# Antibody variants against a halobacterial output domain-containing protein

The target was the Halobacterial output domain-containing protein from Halobacteria, or possibly one domain of it: MSSVSNVVIRHRFDWSNTSPSSAIIAAIAAIENVNPMHLDLVLYRHIDPTALDTLVATDERIAVSFSLDDYLISIEGSDLTVRNR

The starting antibody Fv, with its heavy chain (HC) and light chain (LC) each numbered sequentially, was: VH: EVQLVQSGAEVKKPGASVKVSCKASGYTFTSYHMHWVRQAPGQGLEWIGGIYPYKGTAKYRQKFQGRVTMTADTSTSTVYMELSSLRSEDTAVYYCARFLKDPGDDDDDYAFSVWGQGTLVTVSS VL: DVQVTQSPSSLSASVGDRVTITCRSSQSIDPSNLFLTLSWYLHKPGKAPQLLIYETSKLHSGVPDRFSGSGSGTDFTLTISSLQPEDFATYYCMQSNIMSATFGQGTKVEIK

Predicted structure:
Amino acid sequence: MSSVSNVVIRHRFDWSNTSPSSAIIAAIAAIENVNPMHLDLVLYRHIDPTALDTLVATDERIAVSFSLDDYLISIEGSDLTVRNR
Amino acid sequence: EVQLVQSGAEVKKPGASVKVSCKASGYTFTSYHMHWVRQAPGQGLEWIGGIYPYKGTAKYRQKFQGRVTMTADTSTSTVYMELSSLRSEDTAVYYCARFLKDPGDDDDDYAFSVWGQGTLVTVSS
Amino acid sequence: DVQVTQSPSSLSASVGDRVTITCRSSQSIDPSNLFLTLSWYLHKPGKAPQLLIYETSKLHSGVPDRFSGSGSGTDFTLTISSLQPEDFATYYCMQSNIMSATFGQGTKVEIK
């Protein structure tokens, strides 16, 4: 019943050190214990990784949300949030 | 109130299997990874494996690979750990522990902040 | 396989002493190792382990501020600034990510 009850991971990143697309792949791979190589293709089918990385790098106040299979992905400033759908 | 309640003590013979349960309450069961840790008499804490209840996927320490199976039943909010081919050195207290923080709170616990009460498993002839 | 080594294995101390325990990991904790983290636990016989420090230096809710953690890379330290009677226990560092963990061998802190 919590407003954040379906959050699996919330992690603060430095986007100058790690790209948003790489962070999403790493998070899902860590959550599911799966090989990240497969996830590159899954991410590409849901969002343009280069466009995402460019957009987020532009301004800390940017917020992006999208569905990735069984997950809802949110990026707000430096924070990546992964929720179960 | 967040709670993890484990099944009772077990006595087993070498070669048998044991299945320990860990029932969760007070939080969204599928949003937190659950891990198992044991301590044998006179020994330190030893991580056994973890499970992601939403997908039912698990990872085990290499030492236990092939002998341990972790499962989750989302309808009862319960995680199970089954350890087979028991040996005397498997005598230990087994704990379940919840991993990951509650995002709506200042407690950011990328660690084991909530533990079950422990289950003693004794393996003897 | 990640190796985590604590030092010392045991120590004797008196109430009021400053105690320092070190933890060394074979795998560096840095920004390139996403979600890798280090935490410290206190363990007394007959009780479940108790979280003290998470993310290297953050104090868990309800833990007294005489406990502090520091370090980076492969080298980490737990400090108890003024040992209290309830602090005689075994202490563990743990390196973990979301799906795996490795405990140090433990450091037993005994009354002198």
């Amino acid at each position: 019943m919590s407003s954040v009850s379906n959050v699996v991971i919330r992690h603060r990143f430095d986007w100058s050190n790690t790209s948003p697309s790489s962070a999403i792949i790493a998070a899902i791979a860590a959550i599911e214990n799966v090989n990240p190589m497969h996830l590159d293709l899954v991410l590409y089918r849901h969002i343009d990784p280069t466009a995402l990385d460019t957009l987020v790098a532009t301004d800390e106040r940017i917020a992006v949300s999208f569905s990735l299979d069984d997950y809802l992905i949110s990026i707000e400033g430096s924070d990546l949030t992964v929720r179960n759908r | 109130e967040v709670q993890l309640v484990q099944s009772g003590a077990e006595v087993k013979k070498p070669g048998a299997s044991v299945k320990v349960s860990c029932k969760a309450s007070g939080y969204t069961f599928t949003s937190y990874h659950m891990h198992w840790v044991r301590q044998a008499p006179g020994q330190g804490l030893e991580w056994i494996g973890g499970i992601y209840p939403y997908k039912g996927t698990a990872k085990y320490r290499q030492k236990f690979q092939g002998r341990v199976t972790m499962t989750a039943d989302t309808s009862t909010s319960t995680v199970y750990m089954e350890l087979s081919s028991l040996r005397s050195e498997d005598t230990a207290v087994y704990y379940c522990a919840r991993f990951l923080k509650d995002p709506g709170d200042d407690d950011d616990d990328y660690a084991f902040s909530v533990w079950g009460q422990g289950t003693l498993v004794t393996v003897s002839s | 396989d990640v190796q985590v080594t604590q030092s010392p294995s045991s120590l004797s101390a008196s109430v009021g002493d400053r105690v320092t325990i070190t933890c060394r990991s074979s795998q560096s904790i840095d920004p390139s190792n996403l979600f890798l983290t280090l935490s410290w636990y206190l363990h007394k016989p007959g009780k479940a382990p108790q979280l003290l420090i998470y993310e290297t230096s953050k104090l868990h809710s309800g833990v007294p501020d005489r406990f502090s953690g520091s370090g980076s890379g492969t080298d980490f330290t737990l400090t108890i600034s003024s040992l209290q009677p309830e602090d005689f226990a075994t202490y563990y560092c743990m390196q973990s990510n979301i799906m795996s963990a490795t405990f140090g061998q433990g450091t037993k802190v005994e009354i002198k």

Every structure and binding outcome described here was computed rather than measured.

## Design 1: HC S31D

Applied to the starting binder, HC S31D was predicted to be detrimental to binding. In CDR-H1, the serine had hydrogen-bonded to the backbone of target S5 and rested against target N6. Aspartate stayed against N6 but moved its hydrogen bond to that residue's backbone. A larger, charged group may have suited this loop less well than a compact hydroxyl, and the change was dropped.

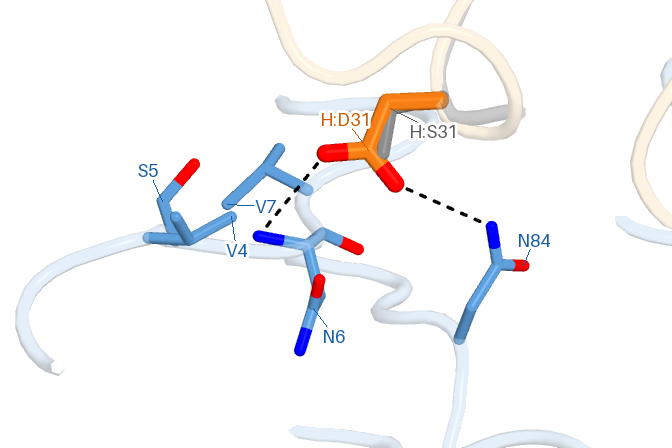
HC S31D, with the old side chain in gray, the new one in orange, and target residues including S5, N6 and N84 in blue. These views use one predicted model apiece and draw its polar contacts as dashes; a bond that most other predictions lack is treated as absent in the text.

## Design 2: HC Y54F

Computationally, the binder carrying HC Y54F bound more favorably than the start. This CDR-H2 ring gave up hydrogen bonding to the backbone of target D70 and R85 but still lay against target D70 and N84. Elsewhere, HC Y110 engaged target H11. The hydroxyl may have contributed little, since a polar group must shed water to bond at an interface. This became the best design so far.

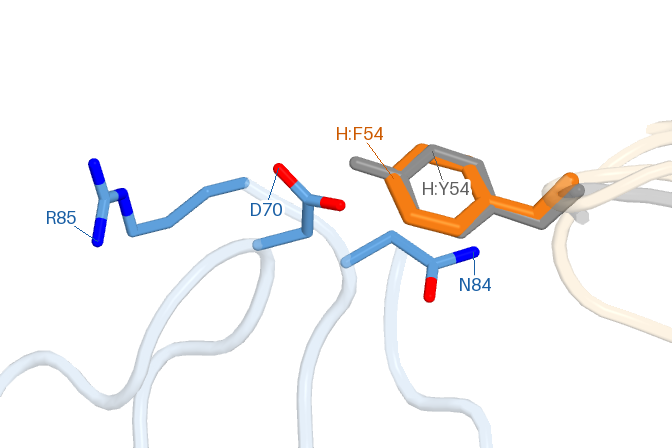
HC Y54F beside target D70, N84 and R85.

## Design 3: HC H33F/P103Y

With HC H33F/P103Y, predicted binding suffered greatly. In CDR-H1, phenylalanine touched target V8 and I31 but could not reproduce the histidine's hydrogen bond to the I31 backbone. In CDR-H3, tyrosine kept the proline's contact with target V7 and added target R10. The extra packing apparently did not offset the losses, although this pair alone could not show which change was responsible. Neither was kept.

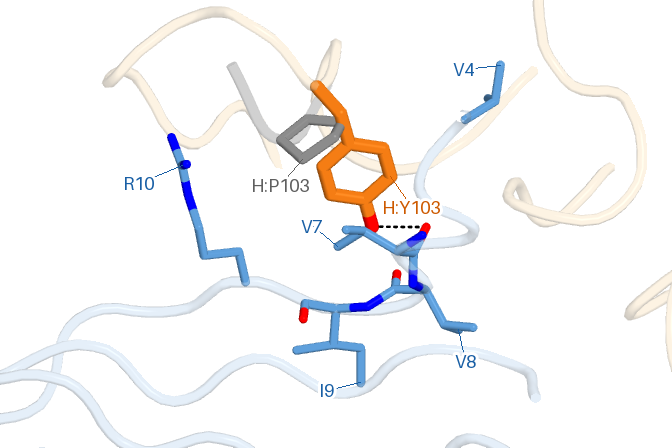
HC P103Y with nearby target residues, including V7 and R10.

## Design 4: HC Y52S/F54V

Against the target, the HC Y52S/F54V variant was predicted to perform far worse than the best design so far. In CDR-H2, HC Y52 had covered target V8 and I31 and hydrogen-bonded to target N84, while HC F54 had met target D70 and N84. The variant could not be placed reliably, so its contacts were unknown. Replacing both rings with small side chains probably removed too much packing surface.

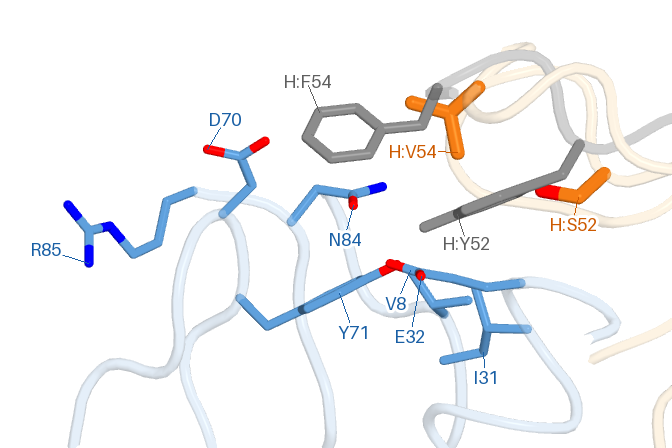
HC Y52S/F54V among target residues including V8, I31, D70 and N84.

## Design 5: HC A58T

Applied to this binder, HC A58T was predicted to be neutral. The CDR-H2 alanine had made no consistent contact, whereas threonine hydrogen-bonded to target N33 through its backbone, which any residue could in principle supply. HC K55 gained packing against target E32, and HC Y110 lost packing against target H11. The change was not adopted from this design.

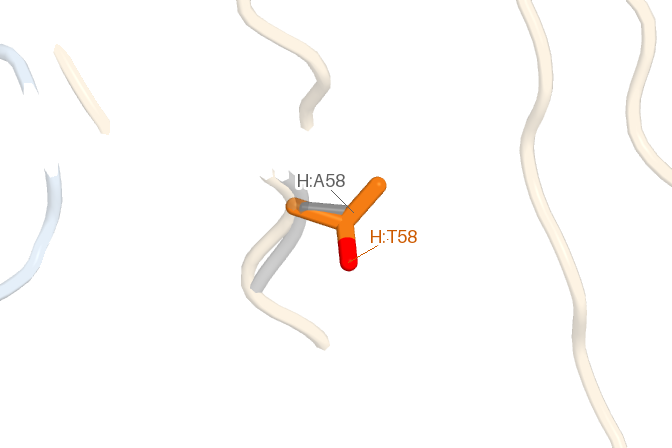
HC A58T, with no target residue near enough to be drawn.

## Design 6: HC S31A/Y52M

Computationally, the binder carrying HC S31A/Y52M bound far less favorably than the best design so far, and no dependable binding arrangement emerged. Alanine removed the hydroxyl that had bonded to the backbone of target S5. Methionine replaced the flat ring over target V8 and I31 with a flexible chain. Either loss could have mattered, and both changes were discarded.

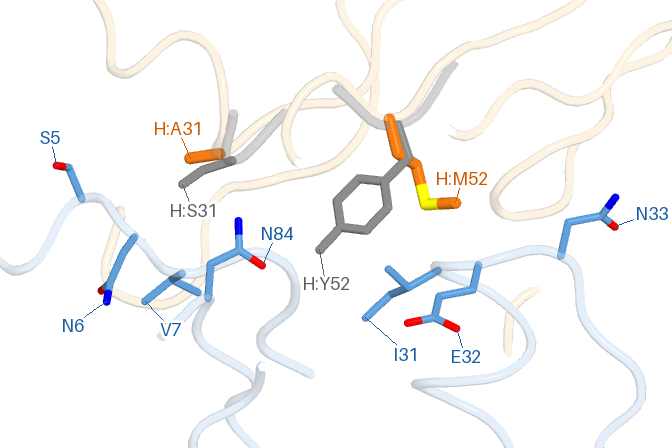
HC S31A/Y52M laid onto the earlier design's pose, near target S5, N6, I31 and N84.

## Design 7: HC K59D

With HC K59D, modelled binding suffered. The CDR-H2 lysine had leaned on target N33, and aspartate kept that contact while adding a hydrogen bond to it. However, HC Y110 lost its hold on target H11. Reversing the charge may also have been unfavorable in a region of the target that included acidic E32 and D70. The lysine was retained.

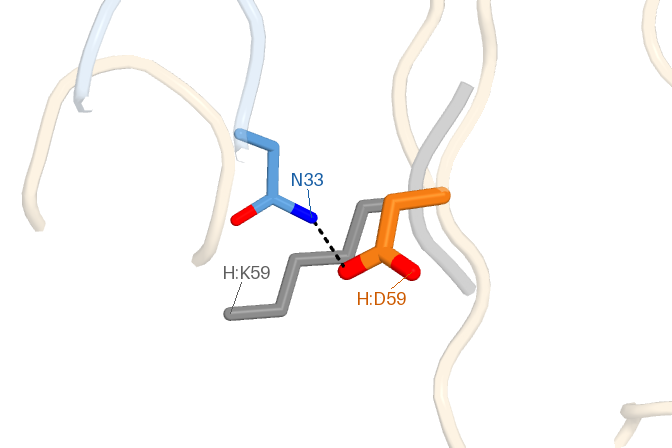
HC K59D next to target N33.

## Design 8: HC Y52F

Against the target, the HC Y52F variant was predicted to outperform the best design so far. The ring remained on target V8 and I31 and now reached target Y71, as did HC F54. The tyrosine's hydrogen bond to target N84 disappeared, but HC T30 and HC S31 formed their own with that residue. Removing the hydroxyl plausibly let the rings settle while neighbors satisfied the polar partner. HC Y52F/Y54F was carried forward.

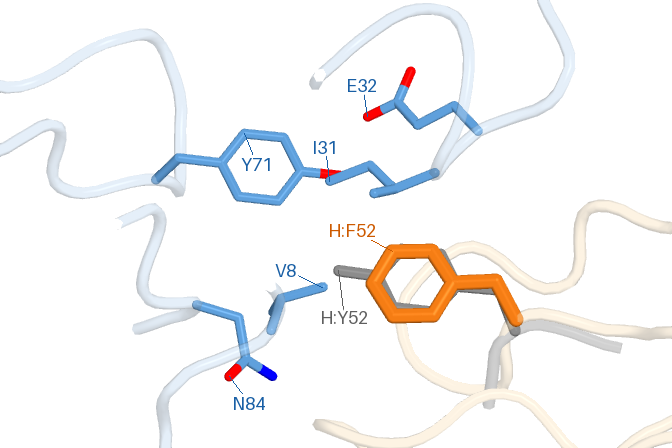
HC Y52F with target V8, I31, E32, Y71 and N84.

## Design 9: HC S31R/T57S

Applied together, HC S31R/T57S were predicted to be highly detrimental, leaving no trustworthy placement on the target. HC S31 had contacted target S5, N6 and N84, and HC T57 in CDR-H2 had hydrogen-bonded to the backbone of target E32. A long arginine might have crowded the serine's site, but its effect could not be separated from the loss of the threonine's methyl group.

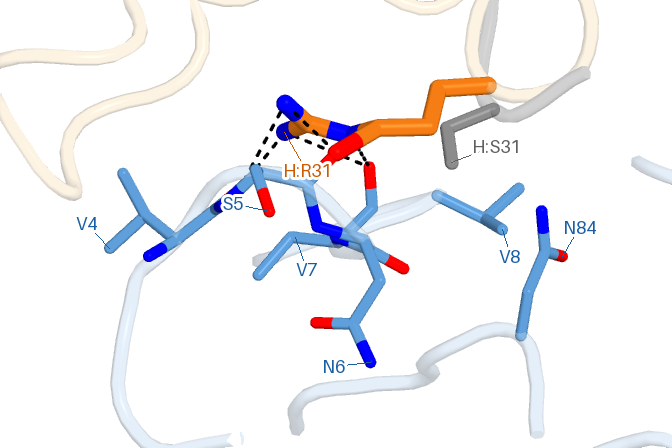
HC S31R near target residues including S5, N6 and N84.

## Design 10: HC F52E

Computationally, the binder carrying HC F52E bound far less favorably than the best design so far. Phenylalanine had sat against target V8, I31 and Y71, whereas the glutamate variant had no well-defined position on the target. Burying a carboxylate against largely nonpolar side chains is costly, which, along with the missing ring, probably explained the result.

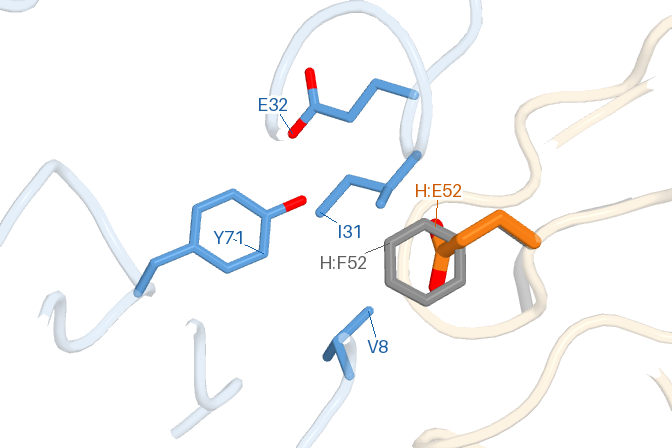
HC F52E superimposed on the earlier design's pose, with target V8, I31, E32 and Y71.

## Design 11: HC D107E

With HC D107E, predicted binding was essentially unaffected. The CDR-H3 aspartate had touched target H11 and R12 and hydrogen-bonded to the R12 backbone. The longer glutamate let go of R12 and bonded to H11 instead, still lying against it. This looked like an even exchange, and the aspartate stayed.

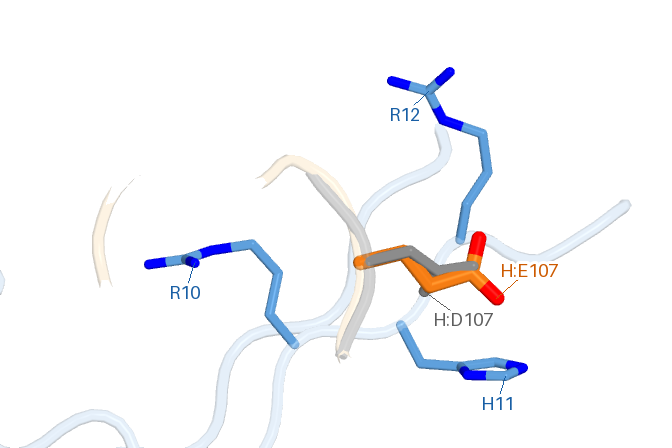
HC D107E alongside target R10, H11 and R12.

## Design 12: HC S31N

Against the target, the HC S31N variant performed worse in the prediction than the best design so far. Asparagine preserved the serine's contacts with target S5, N6 and N84. Yet HC T30 lost a hydrogen bond to target N84, and contacts in CDR-H3 rearranged. The bulkier amide may have disturbed its neighbors, since its own contacts did not explain the decline.

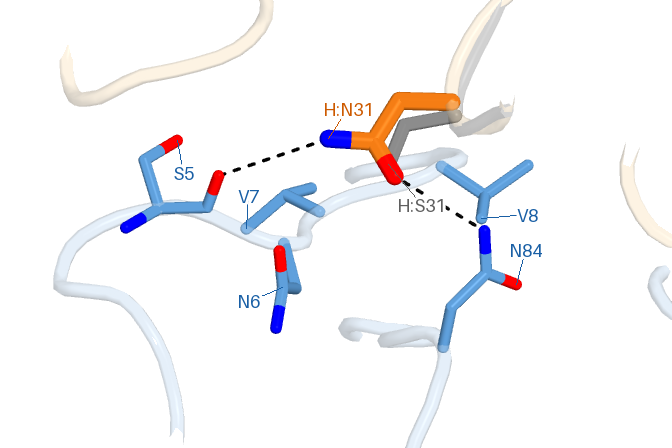
HC S31N with target residues including S5, N6 and N84.

## Design 13: HC D107A

Applied to this binder, HC D107A was predicted to be neutral. Alanine gave up the aspartate's contacts with target H11 and R12 and only grazed target R10. Because both lengthening and truncating this side chain were tolerated, its contacts probably added little net stability. The best design so far was unchanged.

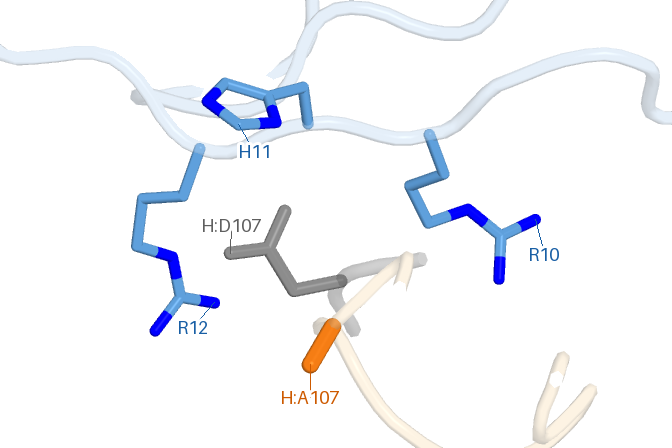
HC D107A near target R10, H11 and R12.

## Design 14: HC H33F

Computationally, the binder carrying HC H33F alone bound far less favorably than the best design so far. As in design 3, phenylalanine touched target V8 and I31 but lacked the hydrogen bond to the I31 backbone. HC T57 also switched its backbone partner from target E32 to I31. Isolating the change suggested that the histidine's polar ring supplied an anchor that hydrophobic contact could not replace.

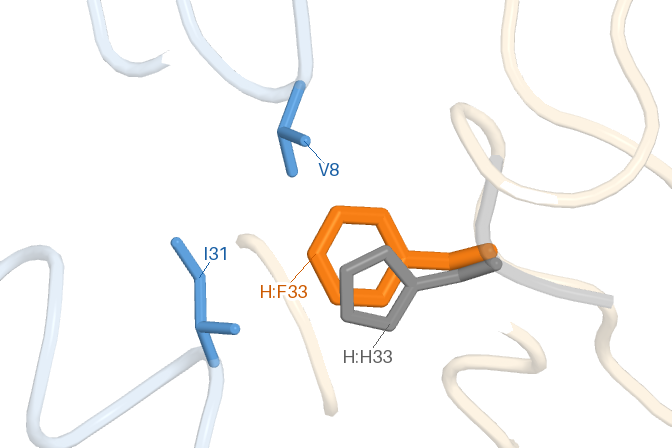
HC H33F beside target V8 and I31.

## Design 15: HC T28Q/S31L

With HC T28Q/S31L, computed binding suffered severely. Both original CDR-H1 residues had hydrogen-bonded to the backbone of target S5. Glutamine merely brushed target S5 and N6, while leucine kept contact with N6 but bonded to neither S5 nor target N84. Short hydroxyl side chains seemed better matched to this loop, although the cost could not be divided between the changes.

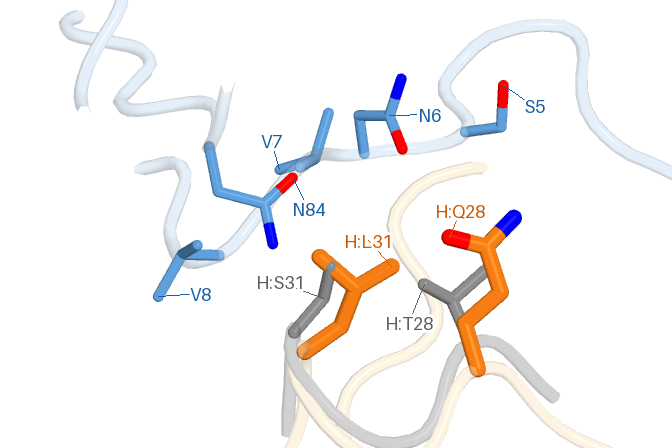
HC T28Q/S31L near target residues including S5, N6 and N84.

## Design 16: HC Y110L

Against the target, the HC Y110L variant was predicted to perform on par with the best design so far. In that design, the CDR-H3 tyrosine only skimmed target I9 and H11, and leucine made no persistent contact. There was apparently little to lose here, and the tyrosine was left in place.

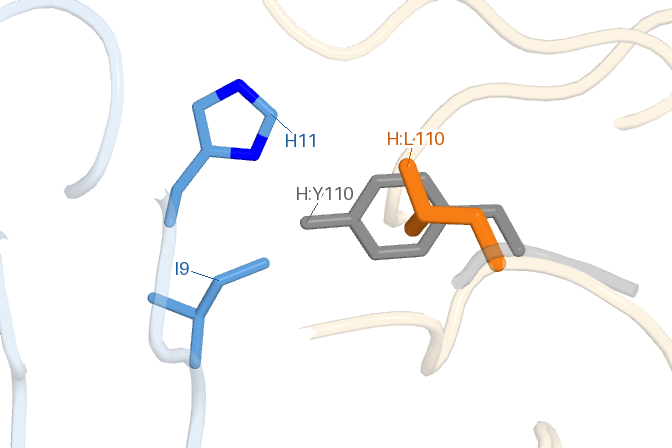
HC Y110L with target I9 and H11.

## Design 17: HC A58T/LC N97Y

Applied together, HC A58T/LC N97Y were predicted to be beneficial, and both were kept. HC position 58 bonded through its backbone to target N33 before and after, and LC position 97, in CDR-L3, had no stable target contact in either form. CDR-H3 contacts shifted, with HC D106 bonding to target R10 and HC Y110 to target H11 as HC D107 and HC D108 lost contacts.

These exchanges did not clearly explain the gain. HC A58T had been neutral in an earlier background and LC N97Y was never tried alone, so neither could take sole credit.

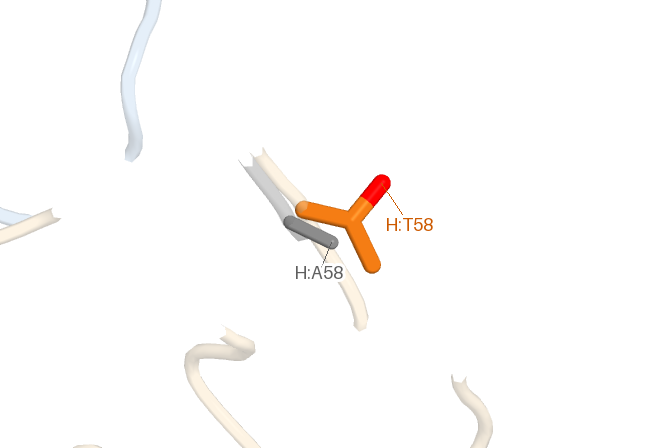
HC A58T, with no target residue close enough to appear.

## The best design overall

Design 17, carrying HC Y52F/Y54F/A58T and LC N97Y, ranked highest and was predicted to bind far better than the start, with a confidently modelled interface.

Its sequence was: VH: EVQLVQSGAEVKKPGASVKVSCKASGYTFTSYHMHWVRQAPGQGLEWIGGIFPFKGTTKYRQKFQGRVTMTADTSTSTVYMELSSLRSEDTAVYYCARFLKDPGDDDDDYAFSVWGQGTLVTVSS VL: DVQVTQSPSSLSASVGDRVTITCRSSQSIDPSNLFLTLSWYLHKPGKAPQLLIYETSKLHSGVPDRFSGSGSGTDFTLTISSLQPEDFATYYCMQSYIMSATFGQGTKVEIK

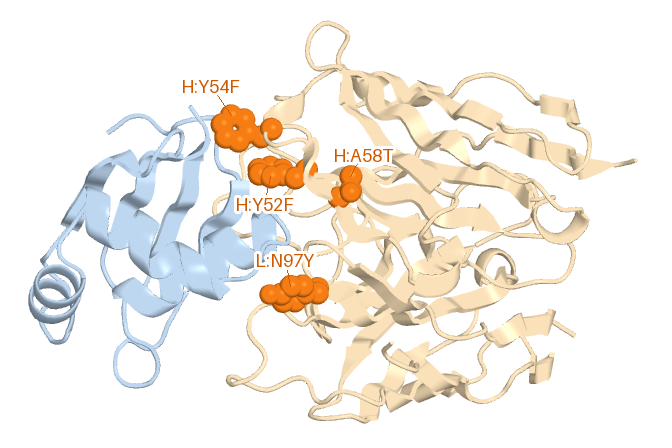
The whole final complex, with the target in pale blue, the binder in pale orange, and side chains that differ from the start as orange spheres.

## What this target wants from a binder

The predictions favored aromatic rings without hydroxyls at HC 52 and HC 54, the first over target V8, I31 and Y71 and the second against target D70, Y71 and N84. Around them, they favored specific polar residues: serine at HC 31 beside target N6 and N84, histidine at HC 33 for the backbone of target I31, and lysine over aspartate at HC 59.

The final model also paired HC K55 with target E32 and D70 through salt bridges, set LC F35 against a patch including target I9, F13 and A26, and placed LC I98 on target A30 and I31. This suggested a positive charge at the first position and hydrophobic side chains at the others, though none was varied. HC 107 and HC 110 tolerated the substitutions tried.

The predictions argued against acidic residues at HC 31, 52 and 59, larger side chains at HC 31, phenylalanine at HC 33, and stripping the rings from CDR-H2.